# Substitutions in a minibinder for an Ascarididae ANIS5 domain protein

The target, an ANIS5_cation-bd domain-containing protein from Ascarididae: MWLKSALHTPHSRKMRTFIIITAVVATIYAAPQPQDESDPTFMKPSLSKLAGLMPKFLKEASEDARREFWQILRNNSNTIAETQSELQAWAARQGGEVQKDFENAGKKLKEMIESLNEAISQSSLSTEAKNAFSRLREIVSDGTQTFGEQIQKVVNYVQSLSEGTRQEMRNFLANAIKSAINNDN

The starting binder, 65 residues long: SPSRKALIQFLQRLDEFFNLALEYIRVLDDDDDDDEEEKEERKEAIEEALFETYIQARFPDVSSN

Modelled complex:
């Protein structure tokens, strides 16, 4: 009850995001800590969904390595930069095909982001829509924040955009998907 | 092409994330709902979906080969 009351004030919007992330962390810490990081109350729906979309490097990893990977990602106390450093150390500890495919996944992500940025630059989007994509890129690129802080900034920024700019951005993404599906080599 | 498949999946996750963000904003702007508990449940569901979609975009499946 009182938690919901705190979430309804303007100051509490940022507190609400913190409270949700803090509640996730508190649930994890309330379980016996060392070996069982599965959270039966909170994590079941999220883990089930993420497990269904497992990258190749995780499919190749042991069950214990996969569990460690998700524990690193779910540590809401870490900044994005700290999380990325821990994931790279994790990949190096696995070695072999796991490390190779983790590094390939990172390289592919970078290439896809560059391809997206090029498509935006060469598009007929308005200046406002191009600026909006640029601001989102700046927010996403800031590794000094936690994951929850980044999501909150993205949502807040999108909330500040006009409906017309939002629709332009939606249409751009929809068209980019259609083009990628229909692309003739 | 494995690269094109990965790009399509990446763009689909970005599109999904953007639409979830818009849905979240619409829930925040909904003033006519007397049931605060139902509104809060919808907000929490969207927040979880935003997190999951962001992670899927961050770690794309490049293993189709």
């Amino acid at each position: 009850m009182w938690l919901k009351s705190a979430l309804h004030t303007p100051h509490s919007r940022k507190m609400r995001t913190f409270i949700i992330i803090t509640a996730v962390v508190a649930t994890i810490y309330a379980a016996p800590q060392p070996q069982d990081e599965s959270d039966p109350t909170f994590m079941k729906p999220s883990l089930s969904k993420l497990a269904g979309l497992m990258p190749k490097f995780l499919k190749e990893a042991s069950e214990d390595a996969r569990r460690e990977f998700w524990q690193i990602l779910r540590n809401n106390s870490n900044t994005i930069a700290e999380t990325q450093s821990e994931l790279q150390a994790w990949a190096a500890r696995q070695g072999g095909e796991v490390q190779k495919d983790f590094e390939n996944a990172g390289k592919k992500l970078k290439e896809m982001i560059e391809s997206l940025n090029e498509a935006i630059s060469q598009s007929s989007l308005s200046t406002e829509a191009k600026n909006a994509f640029s601001r989102l890129r700046e927010i996403v690129s800031d590794g000094t924040q936690t994951f929850g802080e980044q999501i909150q900034k993205v949502v807040n920024y999108v909330q500040s955009l006009s409906e017309g700019t939002r629709q332009e951005m939606r249409n751009f993404l929809a068209n980019a998907i259609k083009s990628a599906i229909n692309n003739d080599n | 092409s494995p690269s094109r498949k990965a790009l399509i999946q990446f763009l689909q996750r970005l599109d999904e994330f953007f639409n979830l963000a818009l849905e979240y904003i619409r829930v925040l702007d909904d003033d006519d709902d007397d049931d605060e508990e139902e509104k809060e449940e919808r907000k929490e569901a969207i927040e979880e979906a935003l997190f999951e979609t962001y992670i899927q975009a961050r770690f794309p499946d490049v293993s189709s080969n």

The binder's first helix lies along target residues including Met112, Val158, Arg170, Leu173 and Ile177. Its second helix and tail reach the target's Trp70, Leu73, Leu109 and Phe147. The site is largely hydrophobic, with several lysines and arginines.

All structures and outcomes here are model predictions, untested by experiment. Each candidate is compared with the incumbent, the best design so far.

## L28E and K43Y

Binder residues Leu28, in helix 1, and Lys43, in helix 2, have no steady target contact. What happens with glutamate and tyrosine in their places?

The candidate ranks far worse, with no reliable placement on the target. The contacts do not explain this, though the binder's own fold might be disturbed.

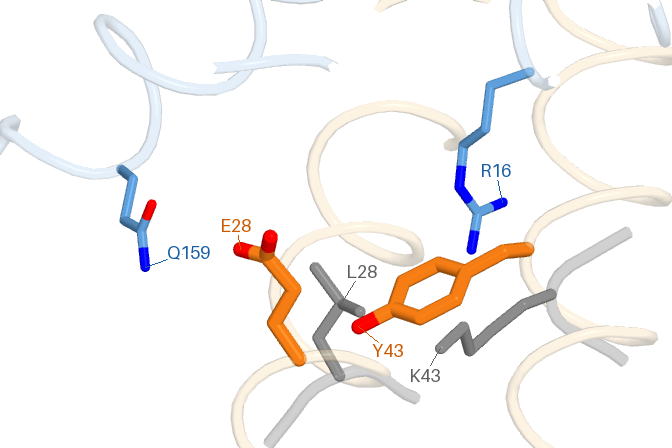
L28E and K43Y with target Arg16 and Gln159; old side chains are gray, new ones orange and target residues blue. Here and below, any dashes link polar atoms that lie close in one sampled model; a bond that most other predictions lack is treated as absent in the text.

## N19E and F51Y

The binder's Asn19 hydrogen-bonds to target Arg170, and its Phe51, in helix 2, rests against target Phe147. How do an acid and an added hydroxyl fare?

The pair is predicted to bind more weakly. The binder moves, Glu19 forms a salt bridge with Arg170, and Tyr51 meets target Phe147 and Ile151 while hydrogen-bonding to the backbone of target Leu73. These bonds may not repay the cost of taking polar groups out of water.

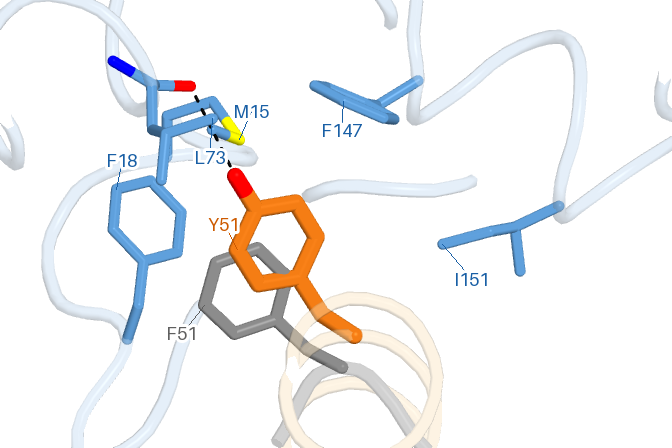
F51Y with target Met15, Phe18, Leu73, Phe147 and Ile151.

## K43G and F51I

What if the binder's Lys43, clear of the target, becomes glycine, while Phe51 trades its ring on target Phe147 for isoleucine?

This is predicted to be very harmful, and no dependable binding arrangement emerges. Glycine tends to loosen helices, which is one possible cause, but the two effects cannot be separated here.

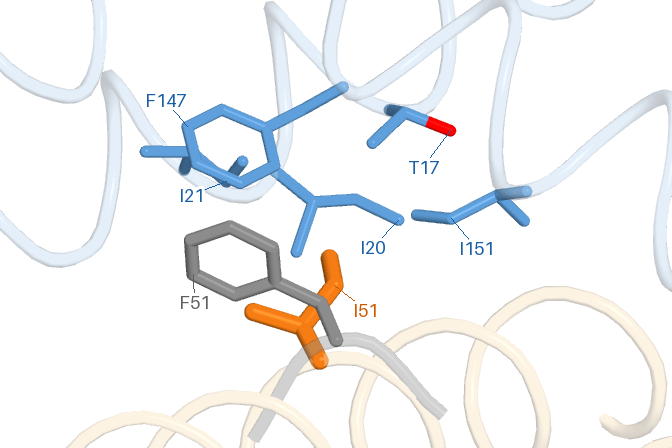
F51I with target Thr17, Ile20, Ile21, Phe147 and Ile151.

## Y24F and D29R

In helix 1, Tyr24 lies against target Val155 and Asp29 grazes target Gln159. What follows from removing the hydroxyl and reversing the charge?

The candidate ranks much worse. Its position on the target is uncertain, leaving no trustworthy contacts to show which substitution matters.

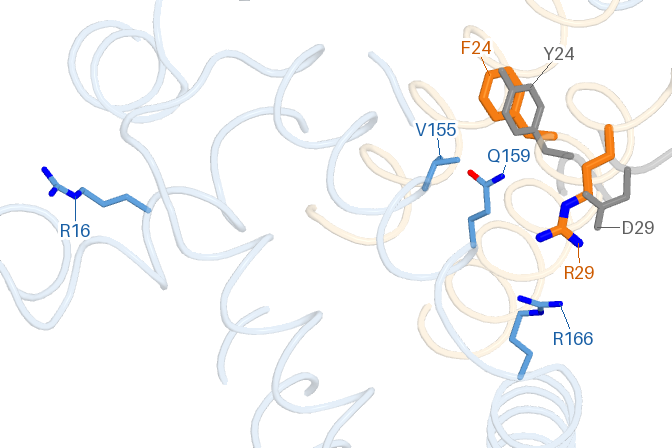
D29R and Y24F with target Arg16, Val155, Gln159 and Arg166.

## P60R

Pro60, in the binder's tail, sits against target Leu109 and Met112. How does arginine do here?

It is predicted to bind far more weakly. In a shifted complex, Arg60 lies against target Leu53 and hydrogen-bonds to its backbone, while binder Phe59 loses target Phe69. Proline's compact, rigid ring probably suits the hydrophobic patch and holds the tail in shape.

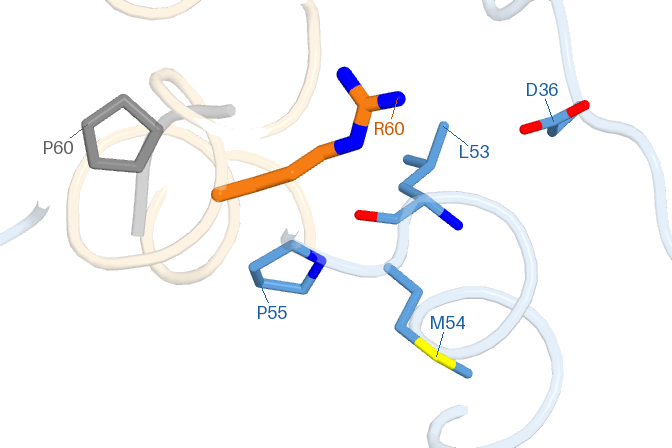
P60R with target Asp36, Leu53, Met54 and Pro55, the old binder overlaid on the new arrangement.

## D15L and V62T

The binder's Asp15 touches target Ile177, and Val62 in the tail touches target Ala105 and Lys108. What do leucine and threonine bring?

The candidate ranks better and becomes the incumbent. With the binder repositioned, Leu15 contacts target Arg170, Leu173, Ala174 and Ile177, while Thr62 keeps Lys108. Replacing a charge beside hydrophobic residues plausibly helps, although neither substitution is tested alone.

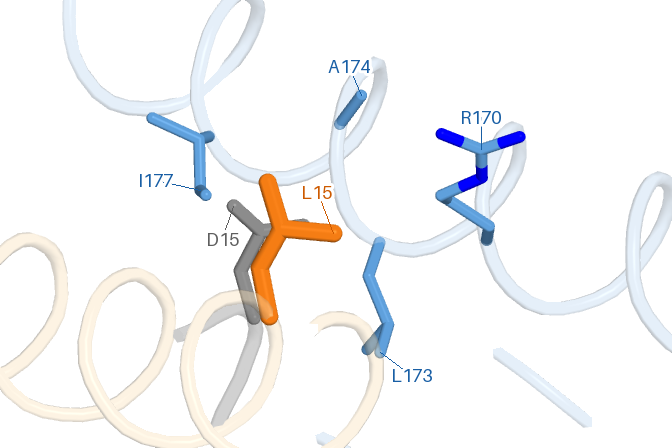
D15L with target Arg170, Leu173, Ala174 and Ile177.

## D29I

Does it matter if the binder's Asp29, which only brushes target Gln159, becomes isoleucine?

The substitution is predicted to be harmless, with no real gain, so the incumbent stays. The binder moves, but Ile29 still only skims Gln159, probably too peripheral to bury its hydrophobic surface.

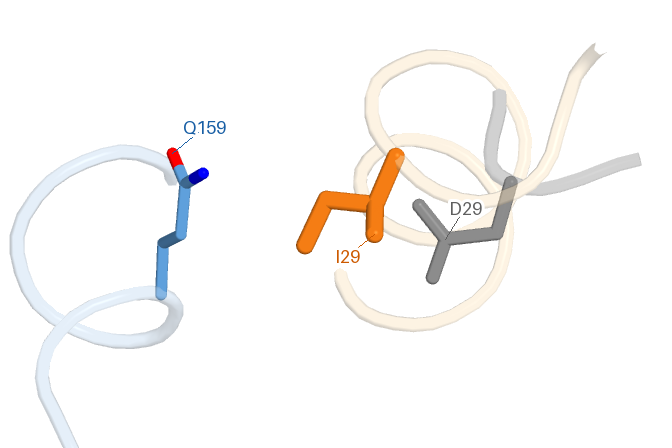
D29I with target Gln159.

## F17V and E52K

Binder Phe17 lightly touches target Ile151 and Val154. Glu52, in helix 2, contacts target Ser46 and Leu50, hydrogen-bonding to the serine, and forms a salt bridge with target Lys49. What do valine and lysine do?

Together they are predicted to be harmful. The binder shifts and its Ser63 gains target Lys56, but Val17 has no steady partner and Lys52 lies near the like-charged target Arg74. Repulsion, the lost salt bridge and the missing ring could each contribute.

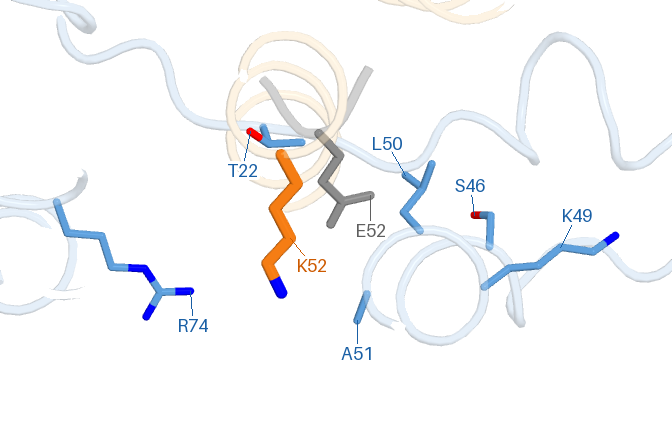
E52K with target Thr22, Ser46, Lys49, Leu50, Ala51 and Arg74.

## D34E

Asp34, in the loop between the binder's helices, makes no lasting target contact. Does a longer acid change anything?

The ranking is about the same, and the incumbent remains. Despite some movement of the binder, Glu34 also stays clear of the target, so the extra length presumably has nothing to act on.

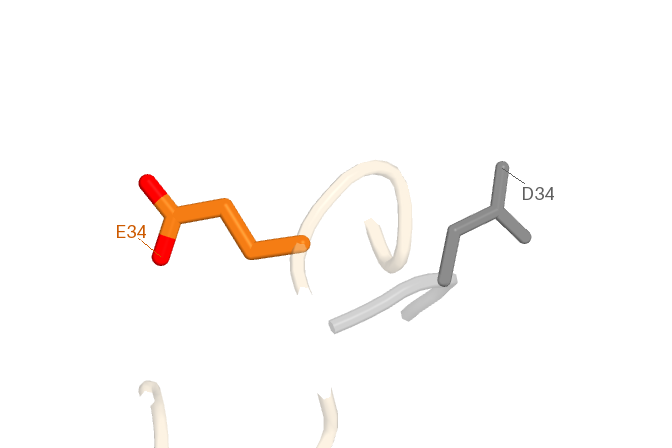
D34E, with the old binder overlaid on the new arrangement and no target residue near enough to draw.

## L22M and E47K

The binder's Leu22 leans on target Arg166, while Glu47 in helix 2 has no regular partner. How do methionine and lysine compare?

Predicted binding is essentially unchanged, and neither is kept. The binder shifts, Met22 retains Arg166, and Lys47 just reaches target Gln152. Methionine probably covers the arginine's hydrocarbon stem much as leucine does.

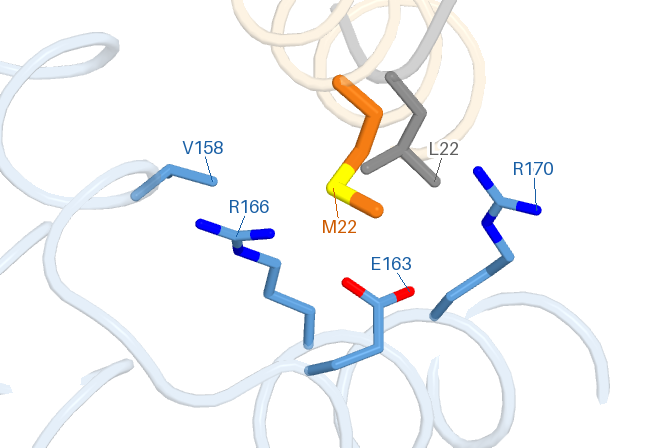
L22M with target Val158, Glu163, Arg166 and Arg170.

## Y24I and F51M

In the incumbent, binder Tyr24 rests on target Val155 and binder Phe51 on target Val24. What happens when both rings become aliphatic side chains?

The result ranks far worse, without a convincing bound arrangement. Both candidates that replace Tyr24 have fared this way, hinting that the tyrosine matters, but each carries a second substitution.

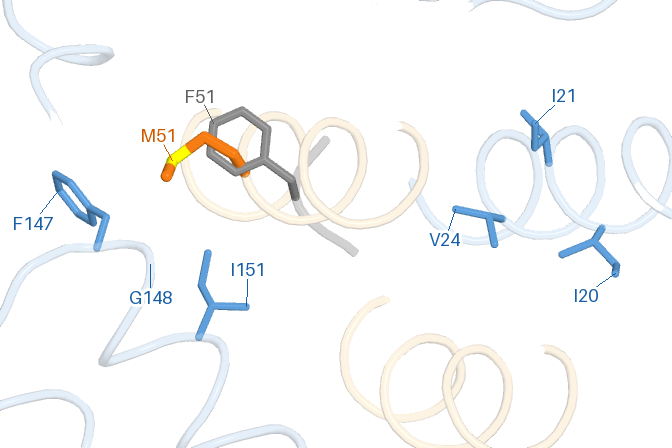
F51M with target Ile20, Ile21, Val24, Phe147, Gly148 and Ile151.

## F10W

Phe10, in helix 1, lies against target Leu109 and Met112. What is the effect of a larger ring?

This candidate is predicted to bind more tightly and takes over as incumbent. Trp10 keeps those partners and adds target Ile113 and Leu116, although binder Leu50 loses target Ile151 as the complex adjusts. The broad indole probably covers this hydrophobic surface more fully.

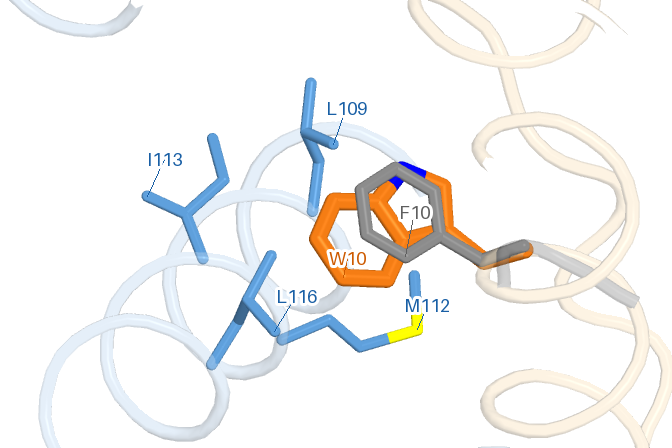
F10W with target Leu109, Met112, Ile113 and Leu116.

## L15I and E48I

The binder's Leu15 contacts target Leu173, Ala174 and Ile177, while Glu48 in helix 2 has no steady contact. How does isoleucine serve at both?

Much weaker binding is predicted. Ile15 keeps the same partners and Ile48 meets target Ile20 and Val24, but the binder moves and its Gln12 loses Ile177. The contacts explain little, though isoleucine's branching near the backbone may suit these helices less well.

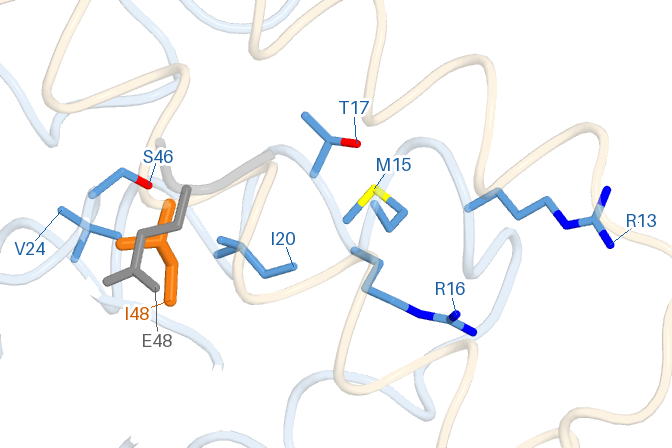
E48I with target Arg13, Met15, Arg16, Thr17, Ile20, Val24 and Ser46.

## E48Q and F51I

What if the binder's unengaged Glu48 becomes glutamine, and Phe51, now only grazing target Phe147 and Ile151, becomes isoleucine?

The pair is predicted to be harmless but no better, so the incumbent holds. Gln48 meets target Ile20, and Ile51 meets target Ile21 and Ile151. The shifted binder gains salt bridges from its Glu16 to target Lys49 and its Glu40 to target Arg16, but its Ile55 and Arg58 lose target Leu73 and Leu109, respectively. Gains and losses may cancel, and a ring at 51 appears dispensable in this setting.

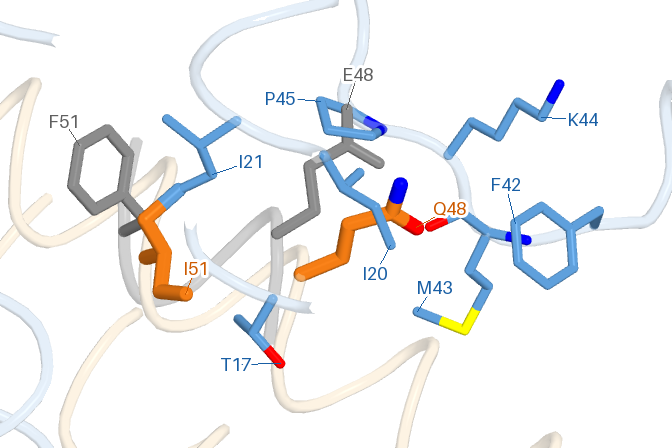
E48Q and F51I with target Thr17, Ile20, Ile21, Phe42, Met43, Lys44 and Pro45.

## W10Y and N19F

Binder Trp10 spans target Leu109, Met112, Ile113 and Leu116, and Asn19 hydrogen-bonds to target Arg170. What comes of tyrosine and phenylalanine?

The candidate ranks much worse. In the altered complex, Tyr10 reaches only Leu109 and Met112, as phenylalanine did, and Phe19 touches Arg170 without a hydrogen bond. This fits a preference for tryptophan at 10, though either substitution could contribute.

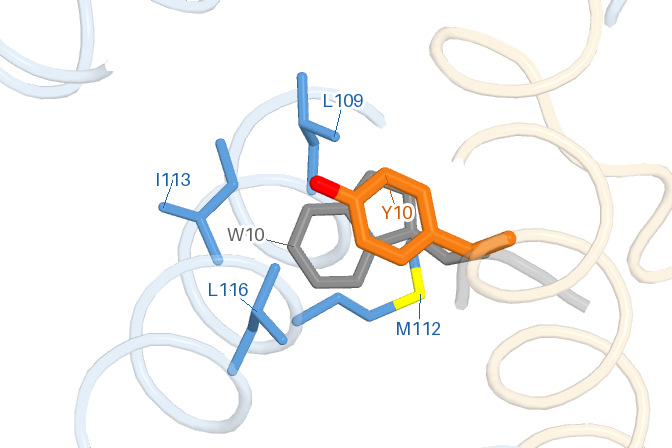
W10Y with target Leu109, Met112, Ile113 and Leu116.

## A6I and A57L

Ala6 in helix 1 just reaches target Met112, and Ala57 in helix 2 just reaches target Leu109. What do bulkier hydrophobic side chains do?

They are predicted to be helpful, and both enter the new incumbent. Ile6 settles against target Lys108 and Met112, while Leu57 still only brushes Leu109. As the binder adjusts, its Ser3 hydrogen-bonds to Lys108, its Leu14 and Tyr24 gain target Leu173 and Phe42, respectively, and its Arg58 loses Leu109. Fuller packing may explain the gain, but neither substitution is isolated.

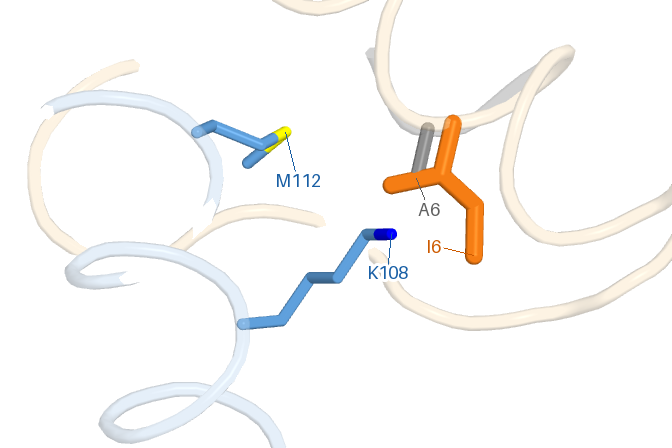
A6I with target Lys108 and Met112.

## I25Y and L50E

The binder's Ile25 touches target Val158 and Gln159, and its Leu50 touches target Phe42. How do tyrosine and glutamate fare?

They are predicted to be very harmful. Tyr25 keeps only Gln159, and Glu50 grazes target Val155. The displaced binder gains Val155 through Ala21, but its Phe18 loses target Leu173, and its Tyr24 and Glu47 lose Phe42. A charge and a bulky polar ring probably fit these hydrophobic surroundings poorly, though their shares are unknown.

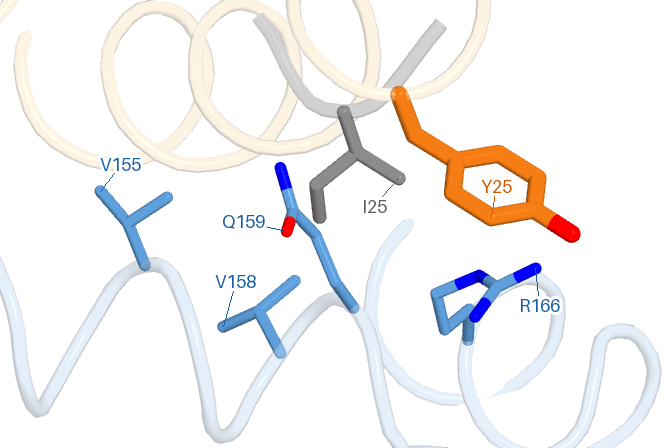
I25Y with target Val155, Val158, Gln159 and Arg166.

## The resulting design

The best design overall carries A6I, F10W, D15L, A57L and V62T: SPSRKILIQWLQRLLEFFNLALEYIRVLDDDDDDDEEEKEERKEAIEEALFETYIQLRFPDTSSN

It ranks far better than the start, and its interface is predicted with confidence.

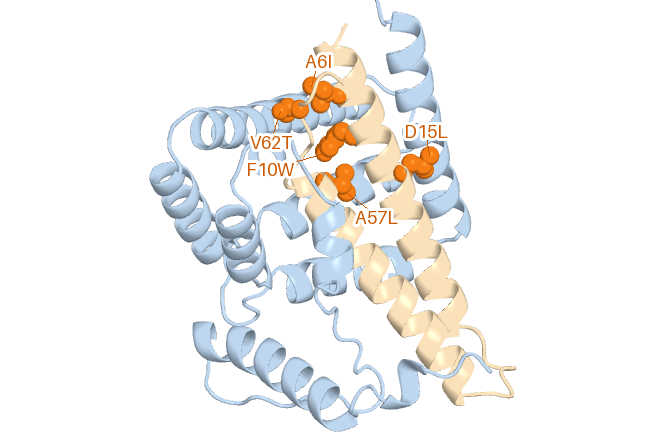
The whole final complex, with the target pale blue, the binder pale orange and side chains that differ from the start as orange spheres.

## What does this target want from a binder?

The predictions favor a broad hydrophobic face on helix 1. Tryptophan at binder position 10, covering target Leu109, Met112, Ile113 and Leu116, is the one gain traced to a single substitution. Isoleucine at 6, beside target Met112, and leucine at 15, against target Leu173, Ala174 and Ile177, have support from paired substitutions. Binder Phe18, Tyr24 and Ile25 continue this face over target Leu173, Val155 and Val158.

Helix 2 and the tail also supply nonpolar contacts in the model: Leu50 on target Phe42, Tyr54 and Ile55 around target Phe147, Phe59 among target Phe57, Phe69, Leu73 and Leu87, and a compact proline at 60 on target Leu109 and Met112. Binder positions 29 and 34 tolerate the substitutions tried, without benefit.

The predictions argue against arginine at binder position 60. Less certainly, since these come in pairs, they disfavor replacing Tyr24 or Asn19, or placing glutamate at 50 or lysine at 52. A new salt bridge or hydrogen bond does not ensure a better ranking, and the favored designs all extend hydrophobic contact.